# Tuning a helical minibinder against a putative glycolipid-binding domain

The starting design is a 67-residue minibinder with four helices. It has no well-defined modelled position on its target, a putative glycolipid-binding domain-containing protein from the Telluria group. All structures and effects on binding described here are computed and presumably plausible, but none has been measured.

Target sequence: MLRAYRWRSEDGAGLEHLSLHHRDEVIVADGVVIGDCGDGPFGCSYRICCDSGWRVRSLEVHAAGGESLVLTSDGSGRWRDGDGADQPQLTGCIDVDIAATPFTNTLPIRRLGSRLLGRTGIAVVYIPVPALAPSRLEQAYTPLPDGRYLYEGPIGAFEAVLELDADGLVLRYPALFARLDAP

Starting binder sequence: GVSTPELEKALEDFVKGKMSKQDFHKLMYENFDEEELRKFMKILLFSKDLEEFAEKLKKFLEEREKR

Here is the predicted structure of the unmutated complex.
């Protein structure tokens, strides 16, 4: 099953197209993004491959005219770079958070599924764009009664109530992103 | 509305743990227009830690006052 999703940034500087493909035991997300995360305009592409449990197994991000990042994971918290070198600073992370896109908010929600019953803290591989220097950060998700989620972001000051569709893809990220062609 | 010195005091109190996250957010949301709120949210989301957040927000508040 192949589906397409698009977002605009609320500041008017950004746009994303995502192709999401479910095939057998693999979920593949291919995204193309333009935007500005506060460090100037960028363009980038990403590919995230997950196993059937929505655990990230590989990640590629390519900044137009800039850096590239390749990471792989065993799905249980061990990470390696594109040369196969261990990345112990990322140990324990399952999900990734690419700063340029709301798609990666879907990853922990789909992975946790019915286990996401109350406020749940997670560690993520945070990837700033366009710098692409990954680090481990703490986040939390809390399900709300009407199918929304309270997201507490990379520092303790950030929170937003995310509106998601039935597949766990963001419809509205207040002040930051809005889904195009949303129902 | 709330003055810039009051917003800077709230930031200081939040960093020191004297003001809750909820009260801090409420104060900021109530005092920023849409464009300012977008800039605030970007600073919040894209700062690597509380120190960087505090530095960037203070600079933003000072620039805001000069307008």
């Amino acid at each position: 099953m192949l589906r397409a999703y698009r977002w605009r940034s609320e500041d008017g500087a950004g746009l994303e197209h995502l192709s999401l493909h479910h095939r057998d035991e693999v979920i593949v997300a291919d995204g193309v993004v333009i935007g500005d995360c506060g460090d100037g305009p960028f363009g980038c592409s990403y590919r995230i491959c997950c196993d059937s449990g929505w655990r990230v197994r590989s990640l590629e991000v390519h900044a137009a005219g800039g850096e590239s990042l390749v990471l792989t994971s065993d799905g249980s918290g061990r990470w390696r770079d594109g040369d196969g070198a261990d990345q112990p600073q990322l140990t324990g992370c399952i999900d990734v958070d690419i700063a340029a896109t709301p798609f990666t908010n879907t990853l922990p929600i789909r992975r946790l599924g019915s286990r996401l019953l109350g406020r749940t803290g997670i560690a993520v591989v945070y990837i700033p764009v366009p710098a692409l220097a990954p680090s481990r950060l703490e986040q939390a998700y809390t399900p709300l009664p009407d199918g929304r989620y309270l997201y507490e972001g990379p520092i303790g000051a950030f929170e937003a109530v995310l509106e998601l569709d039935a597949d766990g893809l963001v419809l509205r990220y207040p002040a930051l992103f809005a889904r195009l062609d949303a129902p | 509305g709330v003055s810039t010195p009051e917003l800077e005091k709230a930031l200081e109190d939040f960093v020191k743990g004297k003001m809750s996250k909820q009260d801090f957010h409420k104060l900021m949301y109530e005092n920023f227009d849409e464009e300012e709120l977008r800039k605030f949210m970007k600073i919040l989301l894209f700062s690597k830690d509380l120190e960087e957040f505090a530095e960037k927000l203070k600079k933003f508040l000072e620039e805001r006052e000069k307008r």

Each mutant is made from the running best and compared with it. Changes always refer to binder residues.

## F46Y

F46 sits at the end of helix 3 and, with the binder unplaced, has no contacts to assign. Tyrosine keeps its ring and adds a hydroxyl.

This mutant is expected to be a much stronger binder and becomes the running best. It settles onto the target, with Y46 against target C37, F42 and A99. The site may suit a ring with a polar tip, although no hydrogen bond from Y46 appears at this stage.

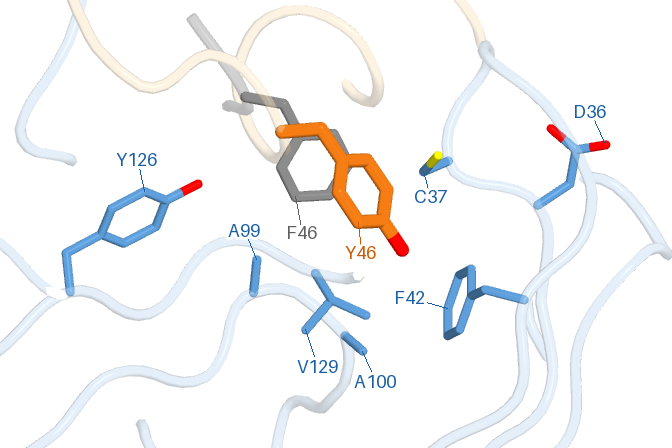
F46Y beside target C37, F42 and A99, with the old side chain gray, the new one orange and target residues blue. In every panel, a dashed line is a polar contact in that particular model; the description keeps to bonds found in a majority of the models.

## R38Y/L44I

In helix 3, R38 lies against target E10 and A175, and L44 against target G156 and F158.

A much weaker binder is expected, and the model can no longer place it reliably. A rigid ring may fit poorly at 38, or isoleucine's branch near the backbone may crowd 44. The two effects cannot be separated.

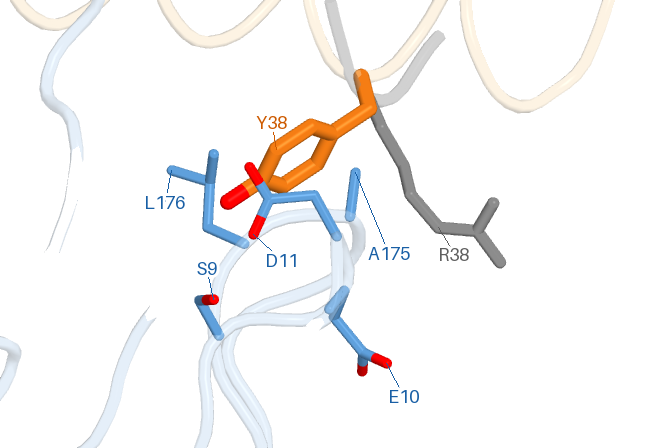
R38Y near target E10, D11 and A175.

## K21Y/L44M

K21, in helix 2, forms a salt bridge with target E152, touches target A157 and sits near the like charge of target R119. L44, over target G156 and F158, becomes a longer, flexible methionine.

The pair is expected to bind far more weakly, again with no settled position. Tyrosine cannot keep the salt bridge, which may matter, but methionine could also be responsible.

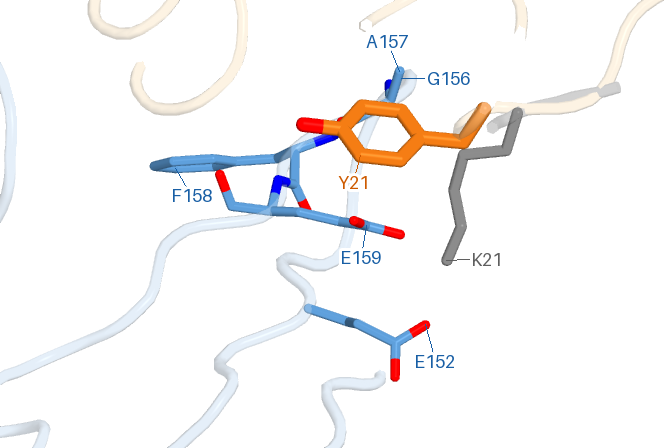
K21Y near target E152, A157 and E159, with the mutant laid onto the earlier design's pose.

## M41Y/D49S

M41, in helix 3, nestles among target F158, A175 and L176. D49, in the following loop, only grazes target I155.

Predicted binding is much weaker, and the binding arrangement becomes uncertain. Tyrosine may be too bulky for the space methionine fills, though D49S could contribute.

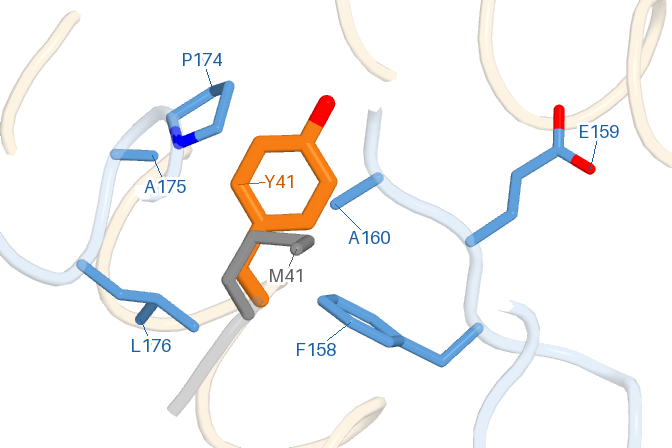
M41Y among target F158, A175 and L176.

## H25Q

H25, in helix 2, hydrogen-bonds to the backbone of target A157 and rests against target E159.

The mutant is expected to be a far weaker binder. Q25 touches target F158 but keeps neither original contact, and binder K21 loses its salt bridge. New hydrogen bonds at binder Y46 do not compensate. Histidine's ring probably holds a geometry that flexible glutamine cannot.

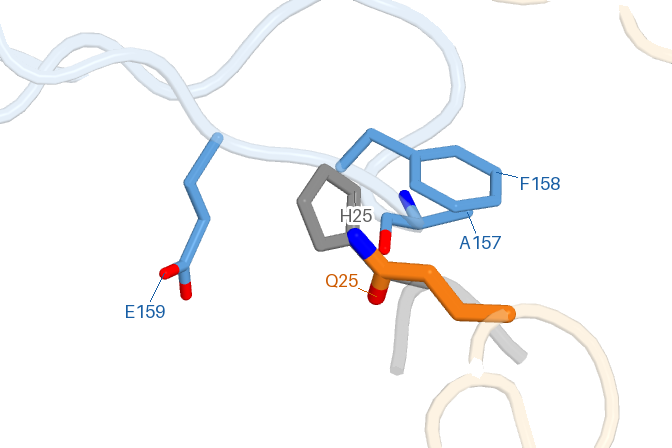
H25Q beside target A157, F158 and E159.

## R38I

R38, against target E10 and A175, trades its long, charged side chain for a compact hydrophobic one.

The expectation is a weaker binder. I38 keeps both neighbours and adds target D11, while binder K42 loses a salt bridge to target D36 and binder F14 leaves target G156. Removing positive charge beside acidic residues could cost something here, but the contacts give no firm explanation.

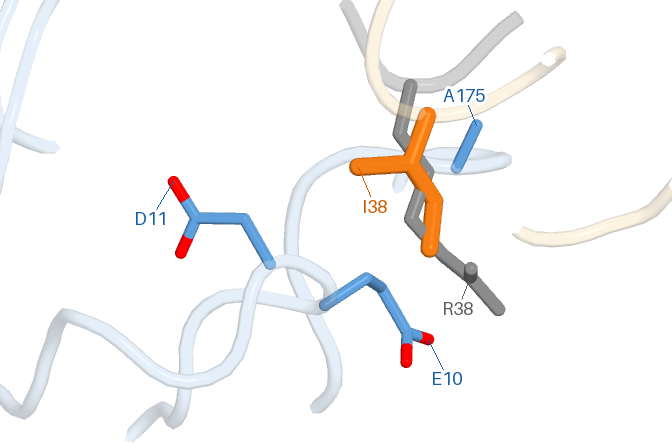
R38I next to target E10, D11 and A175.

## L37N

L37, in helix 3, only brushes target A175.

With asparagine here, the design is expected to bind much more weakly. N37 has no lasting target contact, and helix 2's contacts rearrange. Asparagine is polar and a poor helix former, so the loss may come from disturbing the binder's own structure.

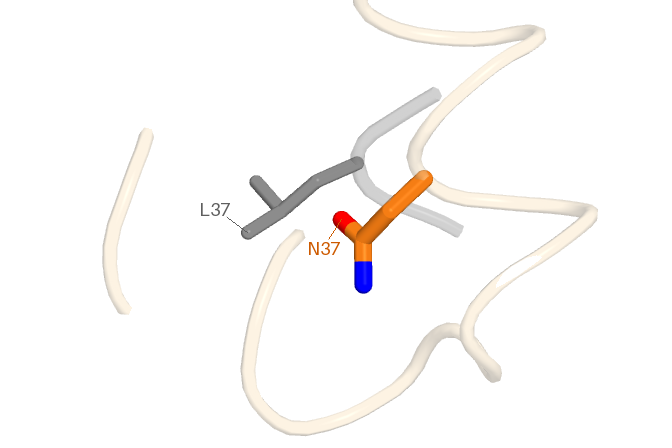
L37N, with no target residue close enough to be drawn.

## F14L/M41L

F14, in helix 1, covers target G156 and A157, while M41 reaches target F158, A175 and L176.

This combination is expected to make a much weaker binder. L14 has no consistent target contact, and L41 keeps F158 and L176 but loses A175. Leucine may lack the reach needed at either position or both.

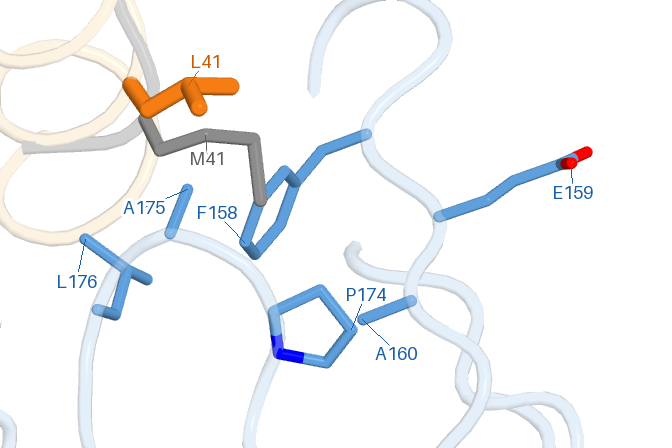
M41L with target F158, A175 and L176.

## E34K/L44A

E34, early in helix 3, has no persistent target contact, and its charge is now reversed. L44, over target G156 and F158, shrinks to alanine.

A stronger binder is expected, and both changes enter the running best. A44 sits against target A157 and F158, while K34 still makes no regular contact. Binder K21, H25 and R38 gain target E159, F158 and D11 respectively, though the salt bridge from binder K42 to target D36 is lost. Alanine may let the helices sit closer, consistent with the poor showing of the isoleucine and methionine mutants. Lysine could also help by attracting this acidic surface from a distance, so neither change gets sole credit.

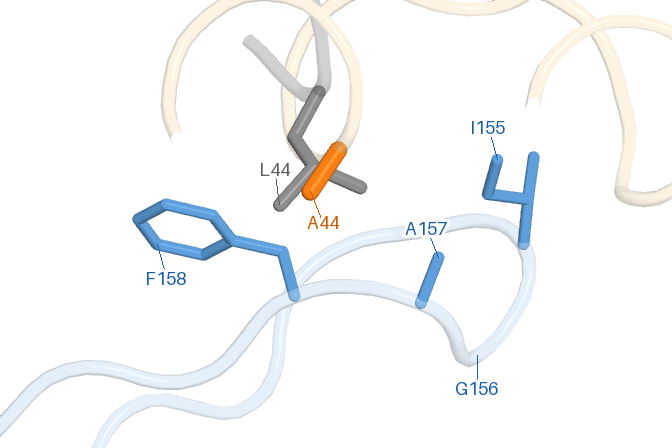
L44A beside target G156, A157 and F158.

## R38I/K42S

R38 now touches target E10, D11 and A175. One turn along, K42 forms a salt bridge with target D11 and a hydrogen bond to the backbone of target D36.

Expected binding is about the same, so the running best stays. I38 keeps all three neighbours, whereas S42 loses both polar interactions and just skims target L176. The changes may both be harmless, or they may offset each other.

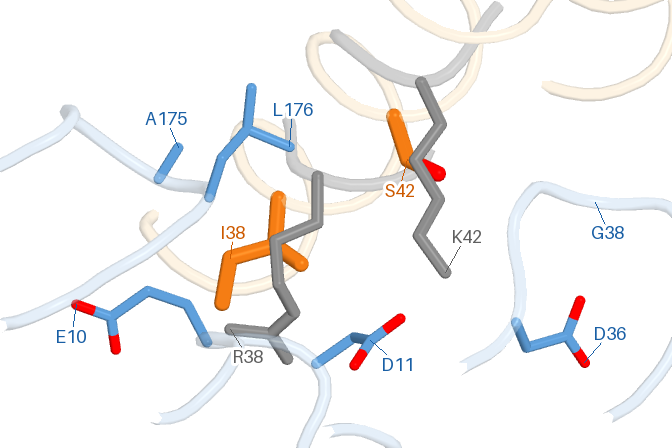
R38I/K42S near target E10, D11, D36, A175 and L176.

## K21L/Y46M

K21 runs along target A157, F158 and E159 and pairs with target E152. Y46 touches target C37 and A99 and now hydrogen-bonds to the backbone of A99.

The result is expected to be a weaker binder. L21 keeps only A157 and F158. M46 retains C37 and A99, adding target L176 and a backbone hydrogen bond to target Y126, but loses the bond to A99. The binder shifts, and its H25 loses the bond to target A157. The extra hydrophobic contact probably cannot replace these polar anchors.

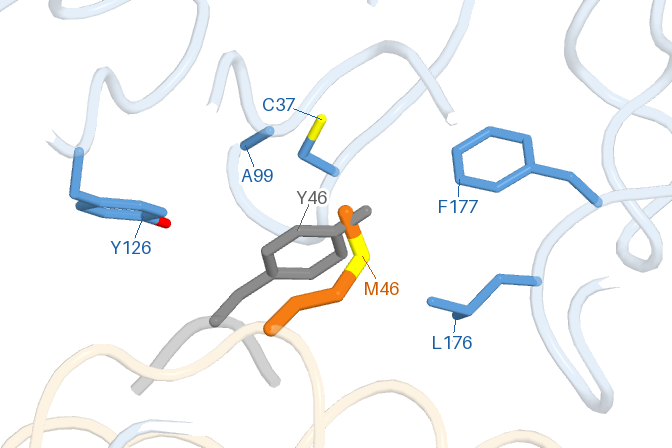
Y46M with target C37, A99, Y126 and L176.

## R38I

R38, against target E10, D11 and A175, again becomes isoleucine, this time with K34 and A44 present and K42 retained.

Here the mutant is expected to be a stronger binder, and it becomes the running best. Its contacts are unchanged and do not explain the gain. Since the same change weakened predicted binding before E34K/L44A, its value evidently depends on the background; perhaps K34 makes arginine's charge dispensable. Comparison with R38I/K42S also suggests that lysine at 42 is worth keeping.

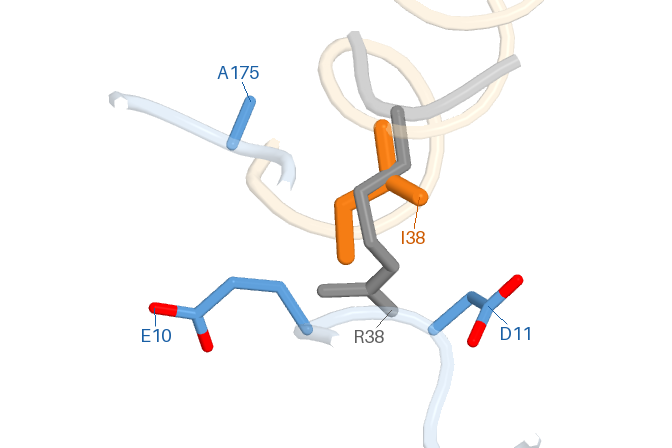
R38I beside target E10, D11 and A175.

## L45K/F53I

L45, in helix 3, leans on target F158, and F53, in helix 4, on target A157.

Together these changes are expected to weaken binding. K45 keeps F158, reaches target L176 and hydrogen-bonds to target Y173. However, I53 hardly reaches A157, and binder A44 loses that contact. A charge among hydrophobic residues, the missing ring or both may outweigh the new bond.

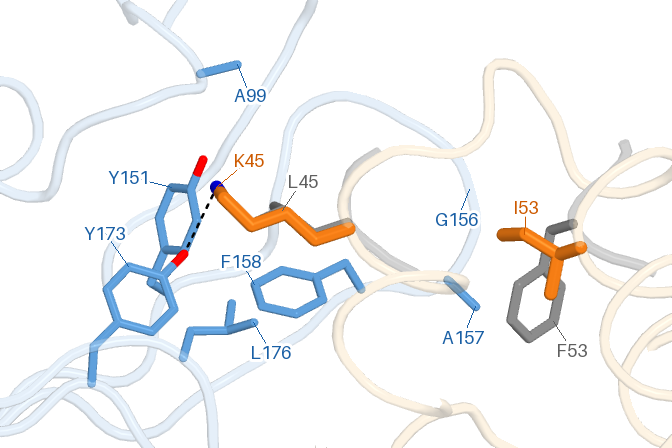
L45K/F53I near target A157, F158, Y173 and L176.

## L50F

L50, in helix 4, lightly touches target I155 and A157.

Phenylalanine is expected to give a far weaker binder. F50 only grazes I155, binder F24 comes against target A157 and F158, and binder K21 switches its salt bridge from target E152 to E159. The larger ring may disturb how the helices pack together.

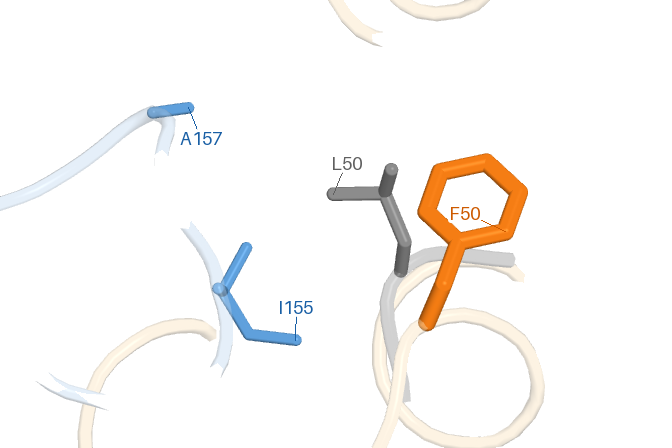
L50F near target I155 and A157.

## S47M

S47, in the loop after helix 3, makes only faint contact with target I155.

The mutant is expected to bind much more weakly and has no dependable position on the target. So slight a contact does not explain the loss, but a small polar residue may be needed to shape this turn.

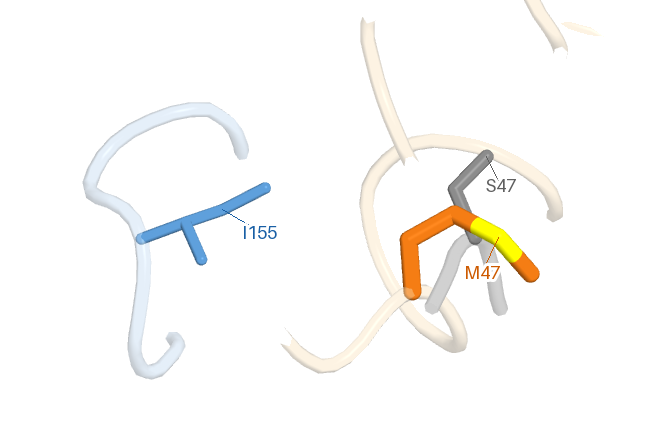
S47M beside target I155.

## What the target wants from a binder

The best design overall carries E34K/R38I/L44A/F46Y. It has a confidently modelled interface and is expected to be a much stronger binder than the start.

Final binder sequence: GVSTPELEKALEDFVKGKMSKQDFHKLMYENFDKEELIKFMKIALYSKDLEEFAEKLKKFLEEREKR

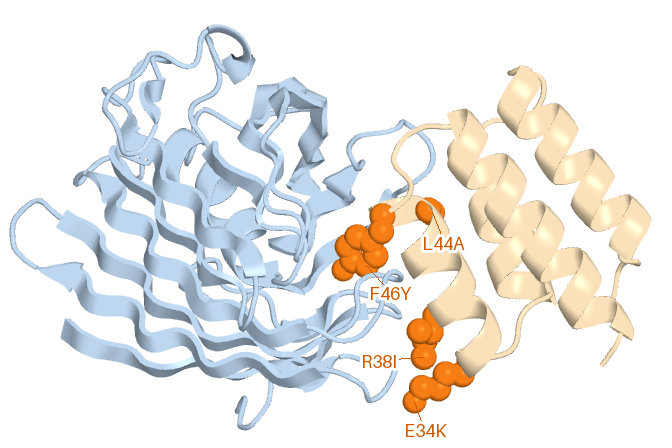
The final complex, with the target pale blue, the binder pale orange and the side chains that differ from the start as orange spheres.

The predictions favor a hydrophobic centre over target A157 and F158. Binder M41, A44 and L45 meet F158, with M41 also reaching target A175 and L176, while binder F14 and F53 flank A157. Flexible methionine at 41, a small residue at 44, leucine at 45 and rings at 14 and 53 are preferred, though each was tested only alongside another change.

Around this centre they favor specific polar anchors: binder K21 to target E152, H25 to the backbone of target A157, and K42 to target D11 and the backbone of D36. Tyrosine at binder position 46, against target C37 and A99, gives the largest predicted gain from a single change. Isoleucine suits binder position 38, but its benefit appears only with E34K/L44A in place.

The predictions discourage trading those anchors for extra packing or crowding the centre. They also favor leaving binder L37, S47 and L50 alone: each hardly touches the target, yet the replacement tried at each greatly weakens predicted binding.